Biochemist: The target is sporulation protein YqfC from Clostridia.

Target sequence: MSVKKSRKKRNAEEEPKTSLKQKMSDVLELPKEIVLNVPKLTMIGNNNLMIENYKGIVEYDNSRIRLNTASGIVRITGEWLSIKEITSEDVMVEGTITSLEFLK

Starting binder: DKSIKLKFTEEMKKNGLPLTIFVAEDEILILIITKKLKAVITIYKDGKIEEQTFKSRKEAEKFFKKKLKEFIKRVKEKEAQQ

Co-folded model of the target and the binder:
Amino acid sequence: MSVKKSRKKRNAEEEPKTSLKQKMSDVLELPKEIVLNVPKLTMIGNNNLMIENYKGIVEYDNSRIRLNTASGIVRITGEWLSIKEITSEDVMVEGTITSLEFLK
Amino acid sequence: DKSIKLKFTEEMKKNGLPLTIFVAEDEILILIITKKLKAVITIYKDGKIEEQTFKSRKEAEKFFKKKLKEFIKRVKEKEAQQ
């Protein structure tokens, strides 16, 4: 039975959700006041997209999500798209993402 | 009329490339950090693209932070006009 060490590190896959959020935060360390009002998108793979500083959801279905932002419309196209987390300013999109489009 | 579109290739889908994108009215700033590619890309609304690649993550992040400071300055200057 050799579950001793590998389980300690393996279960620490940091729960995919928590680890993903931490990896996205660790990609770029900037003072918060610098990026407070600017839409920021962080994508890992083509499956997970976090959008910070959005204003609202204009369209949402399994193949397309449109977000209103201070910089215009962000259109996310893909398959099986869903919003997994949402706050007043942040949204996490999961699914197979094929393109991102930035519209005026 | 004017839009910027990023399509994700089979290589990107397979390799799970992380991207960080900052979006402004007149430009988009992109950082790519993977094992095979470290790049900073700026796409302007007129279609001009500036791309710089790097050998290391640290070099790419340092360059990106510099570009981002300039990017934010332009955004704040435009906000002051409103």

Structural biologist: The structures and binding effects here are predictions, not measurements, and may be mistaken.

Biochemist: What does F71W do in the binder's second helix?

Structural biologist: It makes binding less likely, by the model. F71 rests against target V38, and tryptophan keeps that contact while reaching target L36. However, binder F22 and I72 each lose a hydrophobic contact, so the larger ring may disturb its neighbours. The starting design remains our template, the best so far.

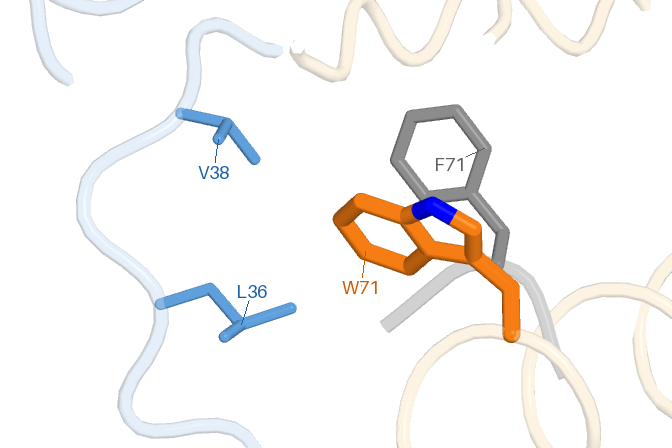
F71W beside target L36 and V38, with the old side chain gray, the new one orange and target residues blue. Only one of the repeated predictions is pictured each time, with dashes for its possible hydrogen bonds; the text follows the consensus of the predictions, so the two can differ.

Biochemist: And F64M, in the same helix?

Structural biologist: The predicted chance of binding hardly moves. F64 lies against target L28, which methionine only grazes, suggesting that close packing there is dispensable. The template keeps F64.

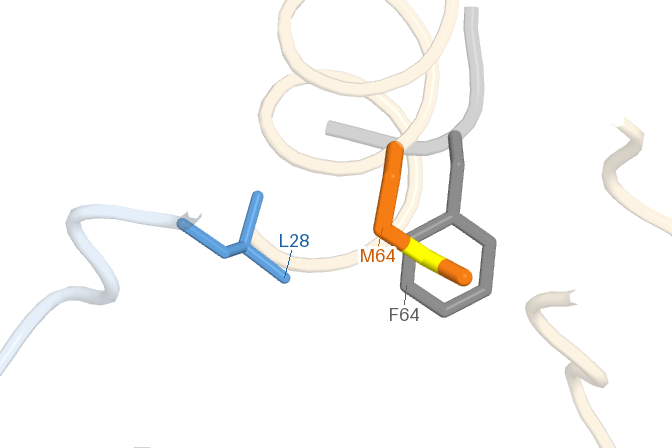
F64M beside target L28.

Biochemist: What about F71I with K76Q, also in that helix?

Structural biologist: This variant is less likely to bind, by the model, and is set aside. Isoleucine loses the contact with target V38, while neither residue at binder position 76 holds a lasting contact. The missing ring is a plausible cause, though the two mutations are not separated.

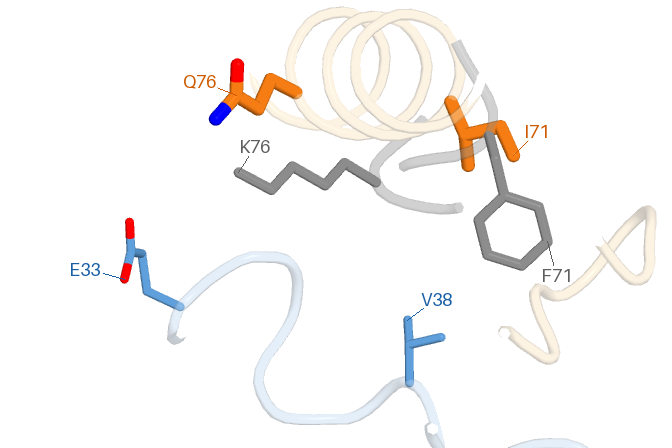
F71I and K76Q with target E33 and V38.

Biochemist: How does F22N fare, in the second strand?

Structural biologist: The model finds binding less likely, so F22 stays. Its ring lies against target V35, V38 and K40, whereas asparagine only skims V38, P39 and K40. A small polar amide probably covers this largely nonpolar patch poorly.

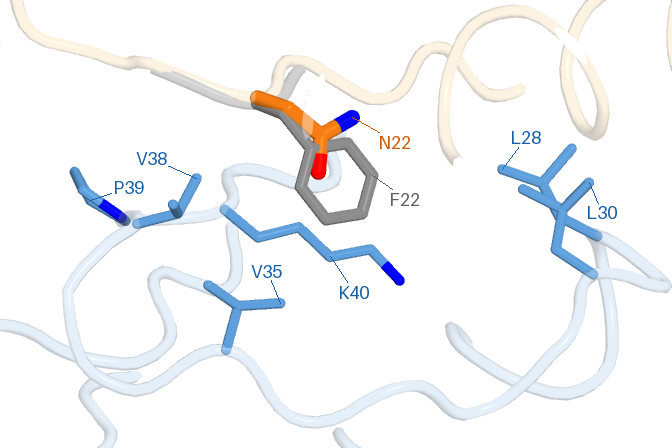
F22N among target L28, L30, V35, V38, P39 and K40.

Biochemist: What happens with L17P, in the loop before that strand?

Structural biologist: Binding is predicted to be about as likely as before. Leucine only brushes target M43, I44 and G45, and proline still brushes M43 and G45, so there seems to be little side-chain packing to lose here. The mutation is not carried forward.

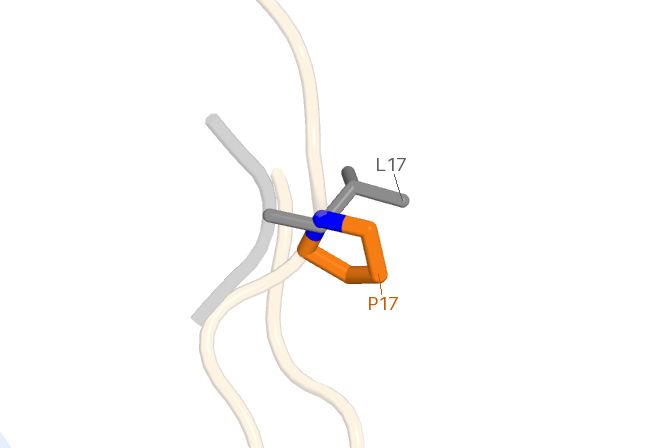
Close-up of L17P in the binder.

Biochemist: And I4V in the first strand, together with A24S in a loop?

Structural biologist: The pair is more likely to bind, by the model, and becomes the template. Like isoleucine, valine touches target F102 and hydrogen-bonds to it backbone to backbone. Like alanine, serine sits at the fringe of target S71. The binder shifts on the target, bringing its V75 against target V38 and giving up some contacts elsewhere. The local contacts don't explain the gain, and neither mutation can take sole credit.

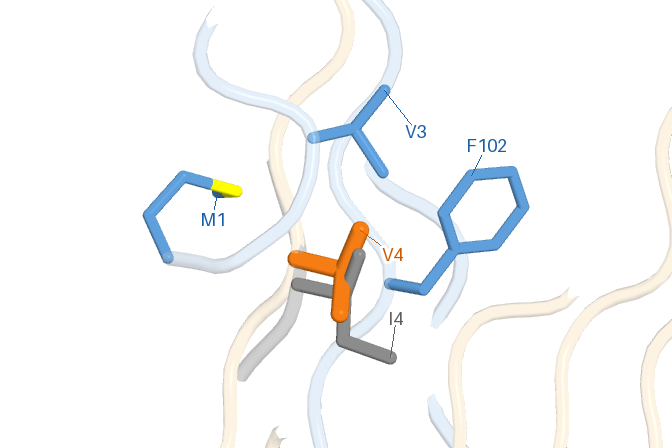
I4V with target M1, V3 and F102, the old binder overlaid on the new pose.

Biochemist: What does T34L do in the third strand?

Structural biologist: It raises the modelled likelihood of binding and joins the template. Threonine touches target E13 and E14 and hydrogen-bonds to the E13 backbone. Leucine has no stable target partner, and the pose moves again. Perhaps releasing that highly charged stretch helps, or leucine suits the binder's own fold, but the contacts don't settle it.

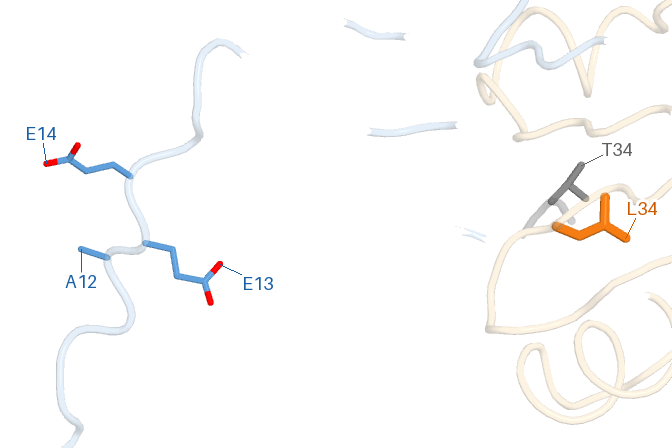
T34L with target A12, E13 and E14.

Biochemist: How about V23F and S24P, where the second strand ends?

Structural biologist: Binding becomes far less likely in the model, and neither is kept. V23 fits against target S71 and F102. Phenylalanine retains those contacts and the backbone hydrogen bonds, adding target P39, G72, V74 and K104. Proline reaches target V38 and makes a backbone hydrogen bond to K104. More contact need not mean a better fit: the bulky ring or the rigid proline could strain this corner.

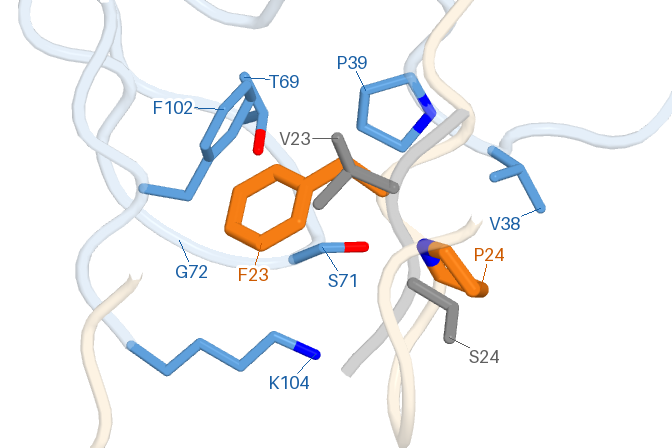
V23F and S24P among target V38, P39, T69, S71, G72, F102 and K104.

Biochemist: What about L6S, in the first strand?

Structural biologist: By the model, it is far less likely to bind. L6 pairs its backbone with target L100 and leans on target F102. Serine holds neither contact, the pose shifts, and binder V4 loses its backbone pairing too. The leucine side chain probably anchors this strand so that its hydrogen bonds can form, and it stays in the template.

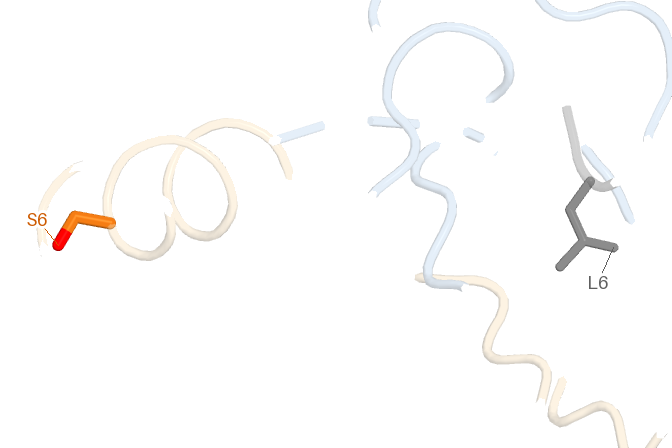
L6S, with the old binder overlaid on the new pose.

Biochemist: And I21K, in the second strand?

Structural biologist: The predicted likelihood of binding falls sharply, so I21 is retained. Isoleucine pairs with the backbone of target L41 and nestles against L41 and F102. The model cannot place the variant reliably, so its contacts are unknown, but burying a charge among those hydrophobic residues would probably be costly.

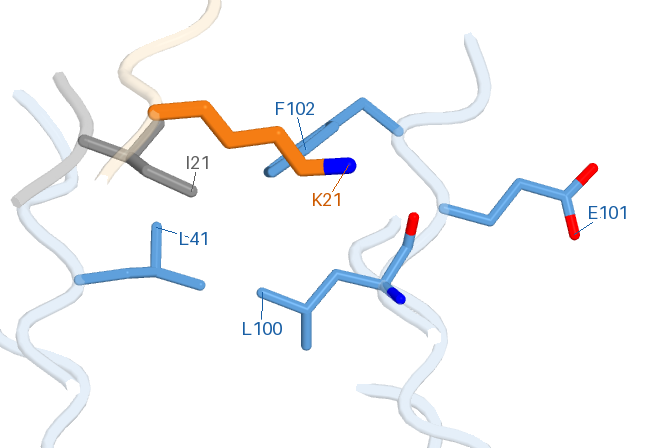
I21K overlaid on the earlier design's pose, with target L41, L100, E101 and F102.

Biochemist: What comes of K7Y, in the first strand?

Structural biologist: It is about as likely to bind as the template, by the model. Lysine just reaches target T98 and S99. Tyrosine settles against S99, while binder V4 loses its packing with target F102. The ring brings no evident net benefit and is not adopted.

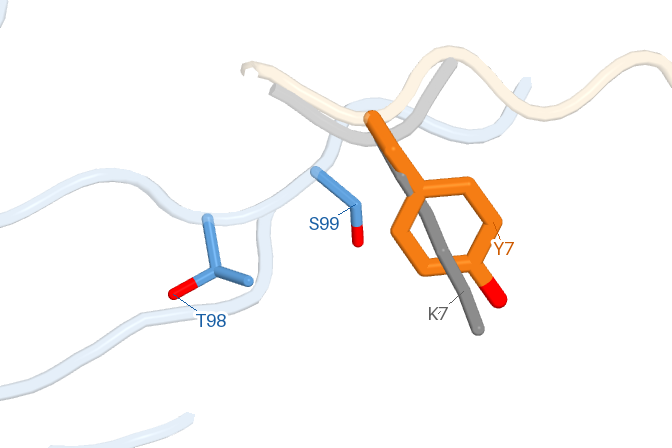
K7Y beside target T98 and S99.

Biochemist: How does L19Y in the second strand fare with S24E in the loop?

Structural biologist: Together they make binding far less likely in the model, leaving the template unchanged. Tyrosine keeps leucine's backbone pairing and packing with target M43, and glutamate only grazes target V38 and S71. Elsewhere, binder I21 loses its packing against target L41, and binder K45 comes near the similarly charged target K104. Tyrosine may crowd the strand, but the glutamate could also be responsible.

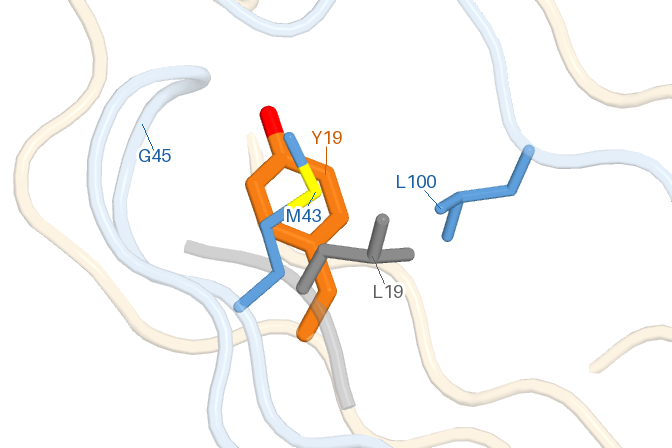
L19Y with target M43, G45 and L100.

Biochemist: What does F8Q do in the first strand?

Structural biologist: That variant is predicted to be far less likely to bind, and F8 stays. The ring sits among target M43, I97, T98, S99 and L100. Glutamine preserves the backbone pairing with target T98, touches N46 and hydrogen-bonds to the I97 backbone. These polar contacts apparently cannot replace the ring's broad packing.

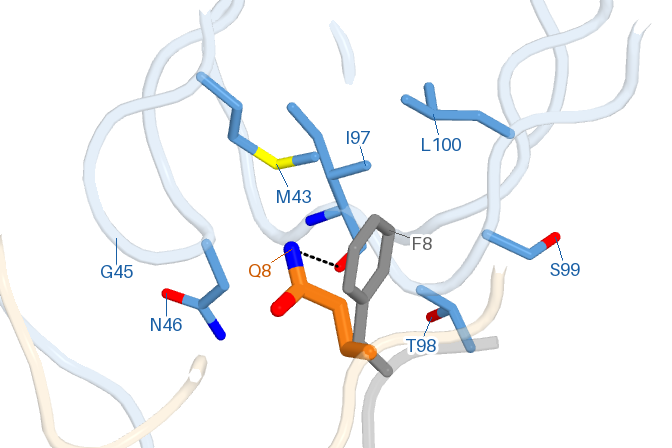
F8Q among target M43, G45, N46 and I97 through L100.

Biochemist: And L19I, in the second strand?

Structural biologist: The model sees no real change in the chance of binding, so the template keeps leucine. Isoleucine maintains the backbone pairing with target M43 but no longer packs against it. The backbone may matter more here than that side-chain contact.

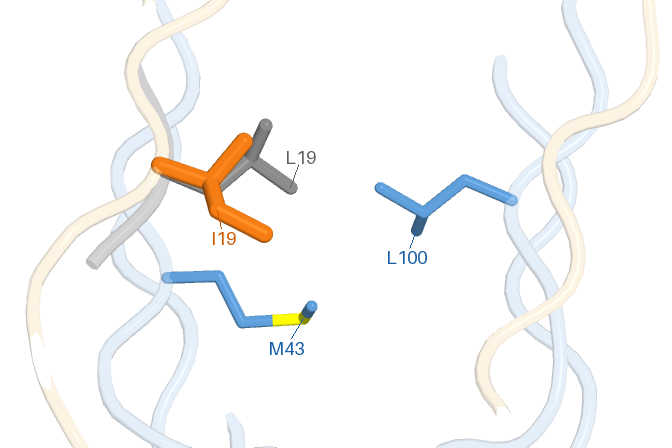
L19I beside target M43 and L100.

Biochemist: What about its neighbour, P18E?

Structural biologist: This one is more likely to bind, by the model, and becomes the template. Proline makes only glancing contact with target M43 and I44. Glutamate forms a salt bridge with target K23, and binder L17 now rests against target G45. The charge pair plausibly helps, and removing proline may also let the strand take a more regular shape.

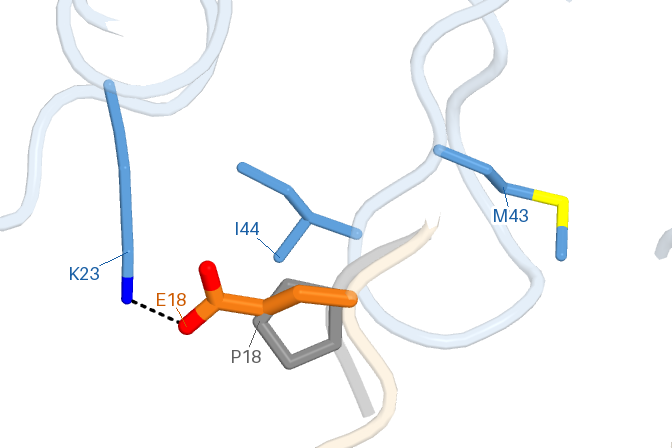
P18E with target K23, M43 and I44.

Biochemist: How does K76Y fare, in the second helix?

Structural biologist: Predicted binding is neither clearly more nor less likely. Lysine lightly touches target E33, and tyrosine finds no lasting partner. The pose shifts, with binder S24 losing a hydrogen bond to target K104 and binder F64 leaving target L28. Position 76 seems peripheral, and the lysine stays.

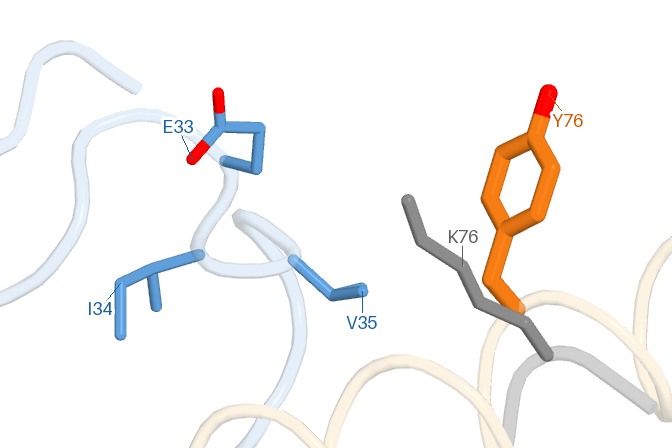
K76Y with target E33, I34 and V35.

Biochemist: Which design is best overall?

Structural biologist: The one carrying I4V, A24S, T34L and P18E. By the model, it is far more likely to bind than the start, and its interface is predicted with confidence.

Its sequence: DKSVKLKFTEEMKKNGLELTIFVSEDEILILIILKKLKAVITIYKDGKIEEQTFKSRKEAEKFFKKKLKEFIKRVKEKEAQQ

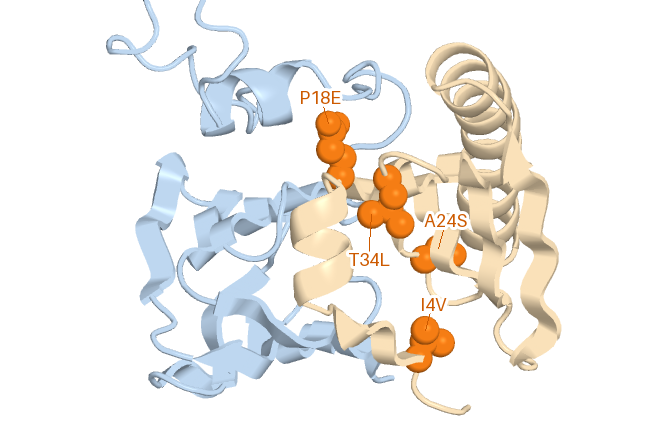
The final complex, with the target pale blue, the binder pale orange and side chains that differ from the start as orange spheres.

Biochemist: So what does this target want from a binder?

Structural biologist: The predictions favor two strands that pair with the target's backbone. Binder positions 4, 6 and 8 run along target F102, L100 and T98, while binder positions 19, 21 and 23 follow target M43, L41 and P39. Hydrophobic side chains support that pairing: phenylalanine at 8, leucine at 6 and isoleucine at 21. The model also prefers phenylalanine at binder positions 22 and 71, beside target V38, and glutamate at 18, facing target K23. Leucine at 34 and the combination of valine at 4 with serine at 24 are favored for less clear reasons.

The predictions argue against polar or charged replacements at binder positions 6, 8, 21 and 22. Aliphatic residues look safer than large rings at 19 and 23, although those rings appear only alongside mutations at 24. Binder positions 7, 17, 64 and 76 tolerate the single mutations tried, with no predicted gain.